The starting design is an 81-residue minibinder that lays two helices against a mostly helical surface of its target, serine/threonine-protein phosphatase 6 regulatory subunit 2-like from Mesangiospermae.

Target sequence, possibly a single domain: MFVVAFFFFFLQVETILDKDSYTLEELLDEDEIIQECKALNNRLINFLREKPQVEQLLRYIVEEADSDAEKKRTIKFPFIACEIFTCEVDIILRTLVDDRELMDLLFSFLEPDRNHSTQLAGYFSKVVICLLMRKTMPFMNYIQVSNLPY

Starting binder: QPLPFDLAELKKMFREHKDKFDAFIARVRAVTEHAEEEVEEEEDDEEVSEEEKEQKKQAAEDFRALLDELKALKALLESDD

All structures here are computed, and every binding outcome is a prediction from a modelled interface, not a measurement.

Throughout, residues numbered above 100 are the target's and the rest are the binder's. On helix 1, L10, M13 and F21 gather around target M140, H17 and K20 hydrogen-bond to Q144, and F24 meets a hydrophobic patch. On helix 2, F63, L66 and L70 form a nonpolar stripe against the target. Each step mutates the template, meaning the best design so far.

## Step 1: A30->G and L66->Y

A30 has no steady target contact, while L66 rests on S125, V128 and I129. Would these mutations make predicted binding worse or better?

Result: Far worse. The variant has no reliable pose, so its contacts are unknown. Tyrosine may crowd the target helix, and glycine may loosen the binder's own.

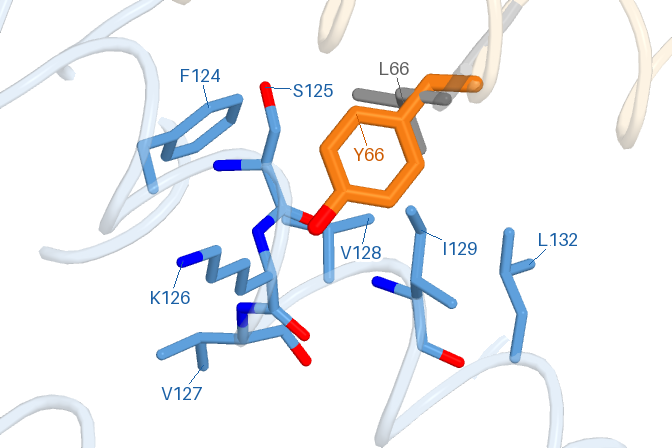
L66->Y laid onto the template's pose near target S125, V128 and I129, with the old side chain gray, the new one orange and target residues blue. Dashes in these pictures mark polar contacts in a single prediction; the discussion ignores those that don't recur across predictions.

## Step 2: H34->P and F63->Y

H34 makes no lasting contact, and F63 lies against F109 and A121. True or false: this variant would outperform the template?

Result: False, the two are predicted to tie, and the template stays. Y63 keeps only A121 and E69 leaves I129, but V28 and V31 reach L110 and F5 reaches M137. The gains may offset the losses.

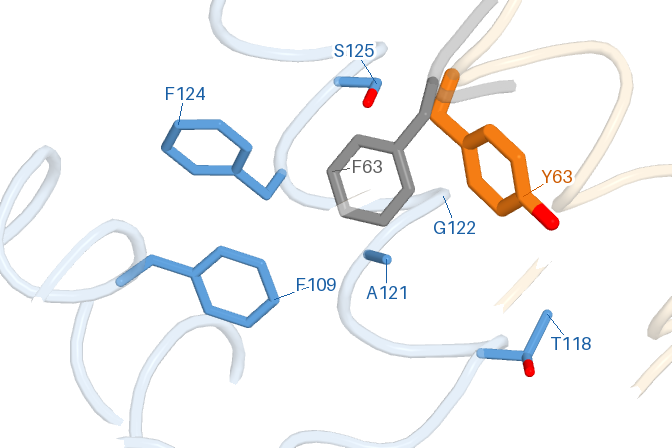
F63->Y beside target F109 and A121.

## Step 3: E9->M and K20->Y

E9 touches M137, and K20 hydrogen-bonds to the backbone of Q144 and S146. Which word fits the variant's predicted binding, stronger or weaker?

Result: Weaker, by a lot. M9 retains M137 and Y20 leans on Q144, but both hydrogen bonds vanish, and L70 loses F139. Lysine's flexible amine probably serves backbone carbonyls better than a rigid ring can.

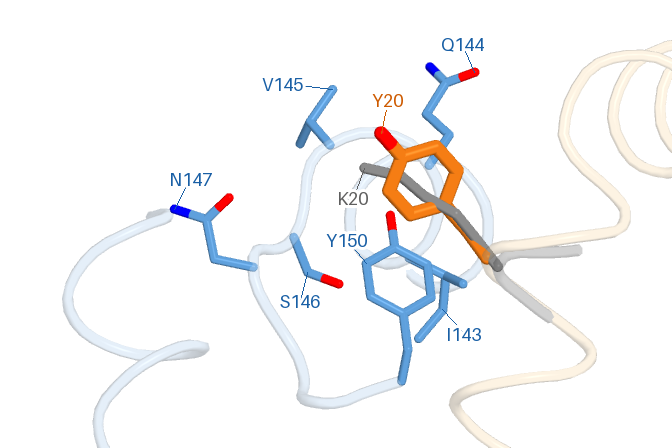
K20->Y near target Q144 and S146.

## Step 4: A59->K and D62->H

A59 sits against T118, and D62 against G122. Hypothetically, would this pair make binding worse or better?

Result: Better in the prediction, and this variant becomes the template. K59 keeps T118 and hydrogen-bonds to the H116 backbone. H62 covers A121 and G122 and forms a backbone hydrogen bond with S125. Q55 gains one with T118 and L66 meets F124, though F24 loses L110 and L70 loses F139. The added hydrogen bonds plausibly anchor helix 2, but neither mutation can be credited alone.

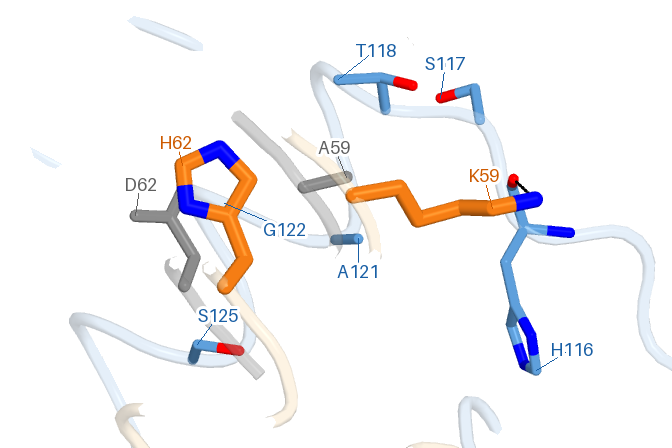
A59->K and D62->H with target H116, T118, G122 and S125.

## Step 5: F24->R and L73->Q

F24 nestles among F107, F139, I143 and L148, and L73 touches T136. True or false: the variant would bind better than the template?

Result: False, it is predicted to underperform. R24 keeps F107 and I143 and hydrogen-bonds to S146, Q73 shifts to L132, and L77 meets M140. Lost hydrophobic packing at either mutated position could be responsible.

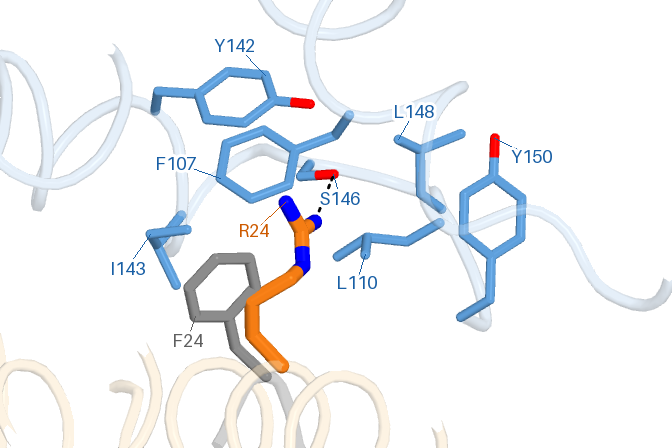
F24->R among target F107, I143 and S146.

## Step 6: K20->V and V31->N

In this template K20 lies along I143 and Q144 and bonds to the S146 backbone, while V31 touches H116. Stronger binding or weaker?

Result: Much weaker, as modelled. V20 reaches only I143 and N31 merely grazes L110 and H116, although M13 gains Q144. As with tyrosine, losing lysine's hydrogen bonding is a likely cost.

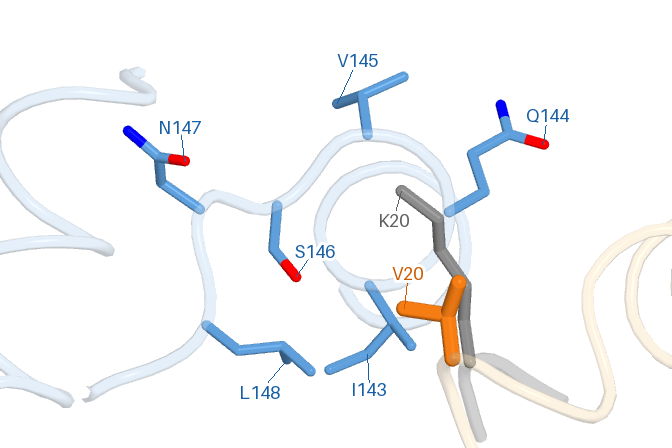
K20->V beside target I143, Q144 and S146.

## Step 7: F63->N and L70->K

F63 contacts F109, H116 and A121, and L70 contacts L132. Should we expect worse binding or better?

Result: Far worse is the prediction, and the binder cannot be placed with confidence. A polar amide and a charge probably disrupt the nonpolar face of helix 2.

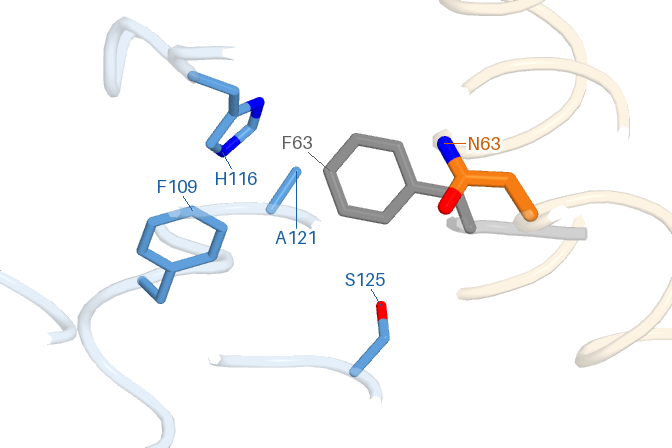
F63->N laid onto the template's pose near target F109, H116 and A121.

## Step 8: E9->D and K59->S

E9 rests on M137, while K59 touches T118 and bonds to the H116 backbone. True or false: these shorter side chains would beat the template?

Result: False, predicted binding falls sharply. Both barely reach the target, and the H116 bond is gone. R27 loses L110 and F63 loses A121, while F14, F24 and Q58 gain contacts. Serine seems too short to do lysine's job.

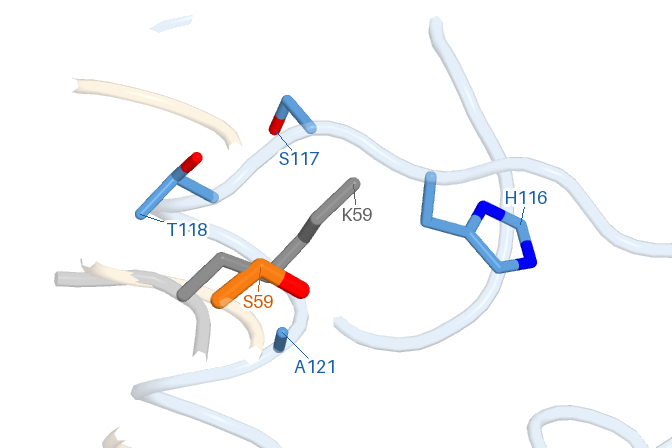
K59->S near target H116, T118 and A121.

## Step 9: F24->W and L70->V

F24 occupies the patch of F107, F139, I143 and L148, and L70 meets L132. Is the variant's predicted binding stronger or weaker?

Result: Neither; it is about equal, so the template stays. W24 keeps all but L148, V70 only brushes L132, and F14 gains M140. Both sites appear to tolerate these nonpolar replacements, unless opposite effects cancel.

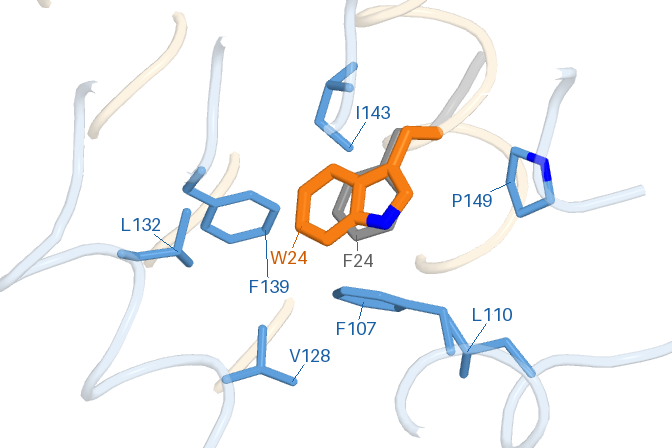
F24->W among target F107, F139 and I143.

## Step 10: A23->I and E69->K

A23 has no steady partner, and E69 lies against I129. Would these mutations leave binding worse or better?

Result: Much worse, by prediction. I23 gains Y150 and K69 still touches I129, so the contacts do not explain the drop. The charge reversal at 69 is one possible cause.

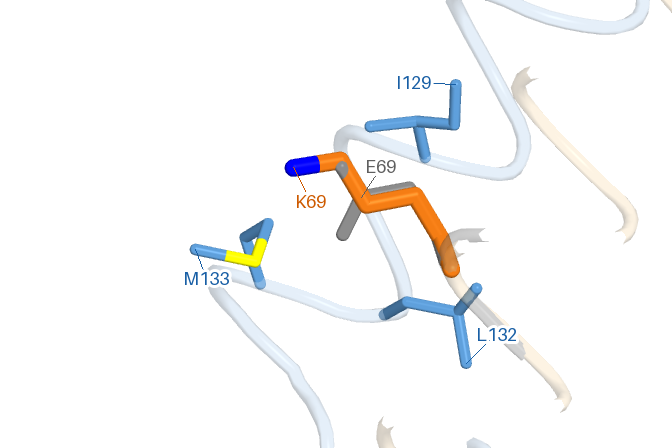
E69->K beside target I129, L132 and M133.

## Step 11: K59->E and L73->V

K59 donates a hydrogen bond to the H116 backbone, and L73 rests on T136. True or false: this variant would bind more tightly?

Result: False, it is predicted to fall far behind. E59 touches T118 and A121 but not H116, V73 moves to L132, and L66 loses F124. Glutamate cannot donate to a backbone carbonyl, which, together with step 8, suggests that the K59 bond matters.

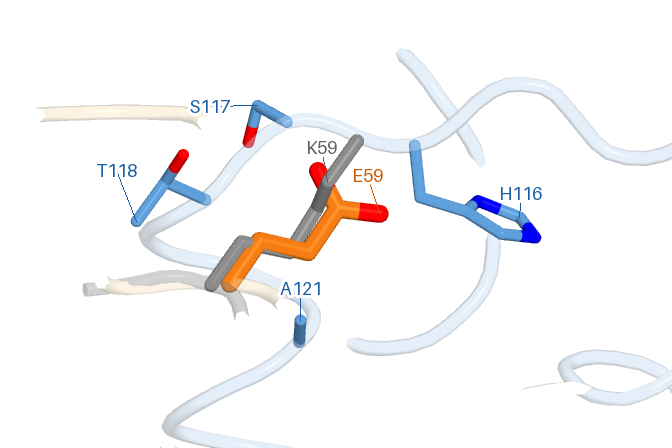
K59->E near target H116, T118 and A121.

## Step 12: L10->S and Q55->K

L10 spans T136, M137 and M140, while Q55 touches T118 and shares a backbone hydrogen bond with it. Which word applies, stronger or weaker?

Result: Neither; computed binding is about level, and the template stands. S10 keeps only M140, K55 retains the backbone bond, and L77 gains M140. The bulk of L10 appears dispensable here.

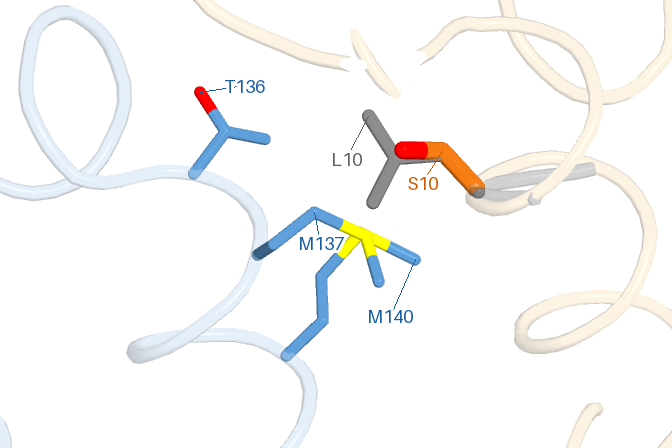
L10->S with target T136, M137 and M140.

## Step 13: F21->V and L77->F

F21 presses on M140 and I143, whereas L77 only skims M140. Hypothetically, is binding worse or better after these mutations?

Result: Worse, in the model. V21 hardly reaches either partner, and F77 finds no steady contact. The smaller valine probably leaves a gap that a ring at 77 does not fill.

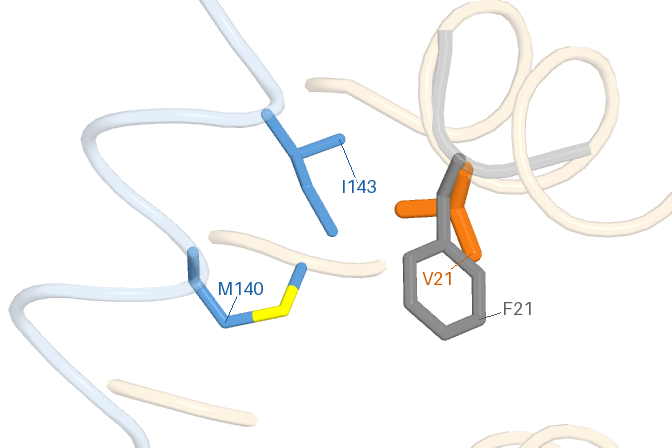
F21->V beside target M140 and I143.

## Step 14: P4->E and E9->V

P4 grazes M133, and E9 sits on M137. True or false: this pair would outperform the template?

Result: False, the prediction is a tie, and neither mutation is kept. E4 has no stable contact, while V9 still meets M137. Position 9 apparently does not need its charge.

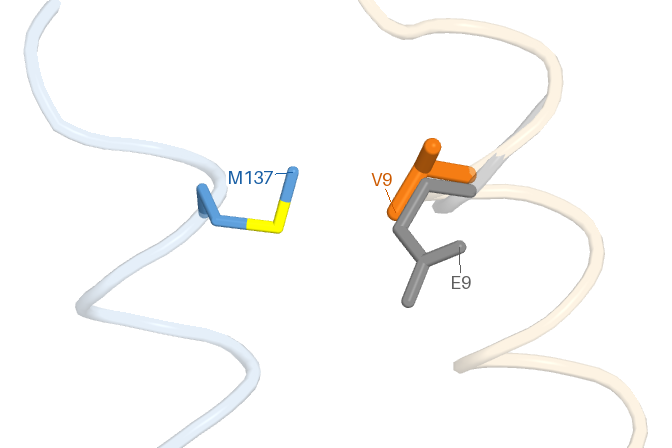
E9->V next to target M137.

## Step 15: L66->F and L70->F

L66 fits against F124 and V128, and L70 against L132. With two aromatic rings here, is binding stronger or weaker?

Result: Far weaker, as predicted. F66 adds S125 and I129, and F70 adds V128 and F139. Yet F24 loses F139, L73 loses T136, and H62 loses its bond to S125. The rings may prop the surfaces apart, gaining local contacts at their neighbours' expense.

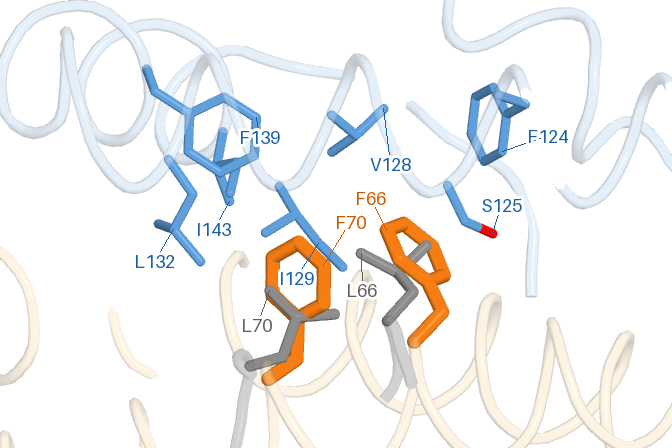
L66->F and L70->F against target F124, V128, L132 and F139.

## Step 16: D6->N and E69->R

D6 lightly touches M137, and E69 contacts I129. Would replacing both acids make predicted binding worse or better?

Result: Far worse. N6 has no steady contact, R69 only skims I129, L132 and M133, and M13 loses N141. Both variants with a positive residue at 69 fare badly, suggesting a charge preference, though neither isolates it.

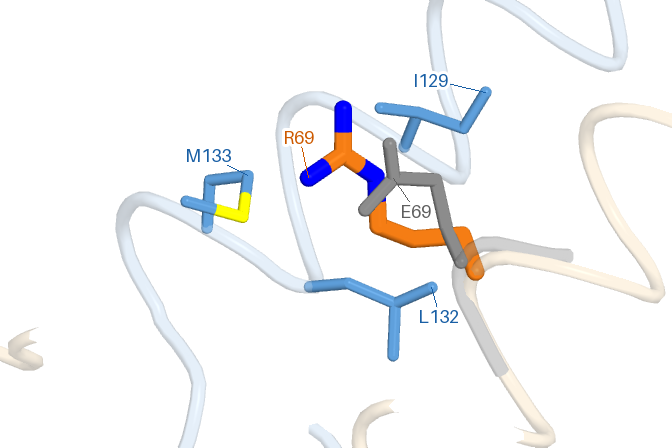
E69->R near target I129, L132 and M133.

## Step 17: F24->R and Q55->D

F24 contacts F107, F139, I143 and L148, and Q55 has its backbone bond with T118. True or false: the variant would outperform the template?

Result: True, it is predicted to bind better, and it becomes the template. R24 hydrogen-bonds to Y142, S146 and the Y150 backbone while lying against Y142, I143 and Y150. D55 adds a hydrogen bond to T118, and L66 regains S125. Arginine sits differently than in step 5, where it accompanies L73->Q, so its new polar network, the different companion mutation or both may explain the contrast.

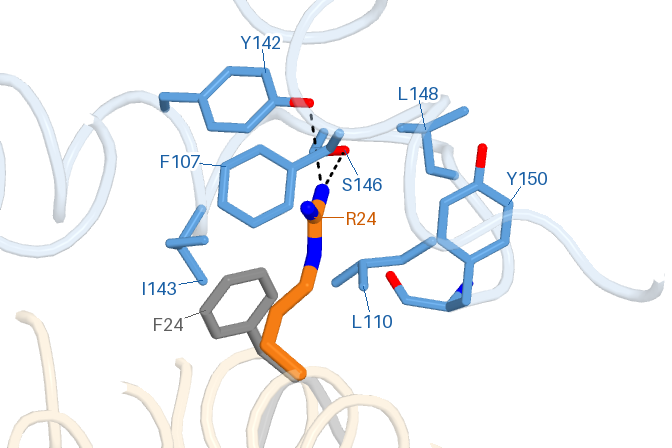
F24->R among target Y142, I143, S146 and Y150.

## Step 18: F14->W and L66->H

F14 just brushes M140, and L66 sits on F124, S125 and V128. Is predicted binding stronger or weaker?

Result: Much weaker, with no trustworthy pose to inspect. Tryptophan may contribute, but histidine joins tyrosine and phenylalanine in suggesting that rings fit poorly at 66.

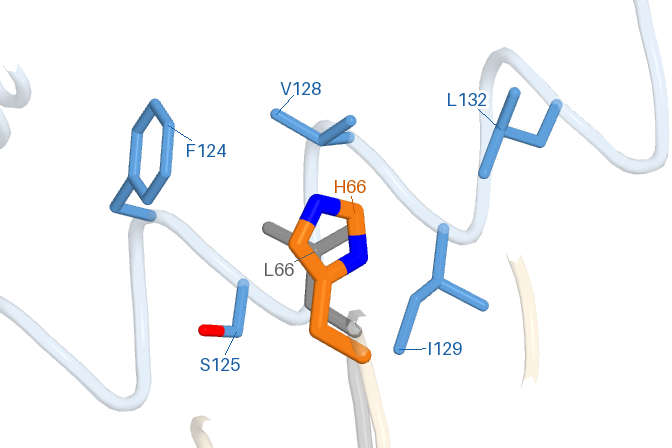
L66->H laid onto the template's pose near target F124, S125 and V128.

## The overall best design

The best design comes from step 17 and carries F24->R, Q55->D, A59->K and D62->H. It is predicted to bind far better than the start, with a confidently modelled interface.

Final binder: QPLPFDLAELKKMFREHKDKFDARIARVRAVTEHAEEEVEEEEDDEEVSEEEKEDKKQKAEHFRALLDELKALKALLESDD

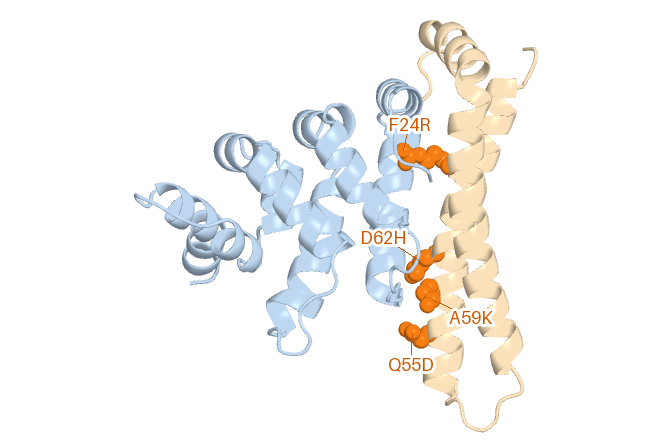
The final complex, with the target pale blue, the binder pale orange and side chains that differ from the start as orange spheres.

## What this target wants

Because the mutations come in pairs, preferences at single positions are inferences. Against the target's helices, the predictions favor nonpolar side chains of fitting size: phenylalanine at binder positions 21 and 63, and leucine at 66, 70 and 73.

Near the target's loops, they favor hydrogen bonding. K20 reaches the backbone of Q144 and S146, K59 reaches that of H116, and R24, when paired with D55, engages Y142, S146 and Y150. D55 and H62 add bonds to T118 and S125. Positions 4, 9, 10 and 34 look more forgiving.

The predictions disfavor rings at 66, polar replacements at 63 and 70 together, a small residue at 21, positive charge at 69, and loss of the lysine at 20 or 59.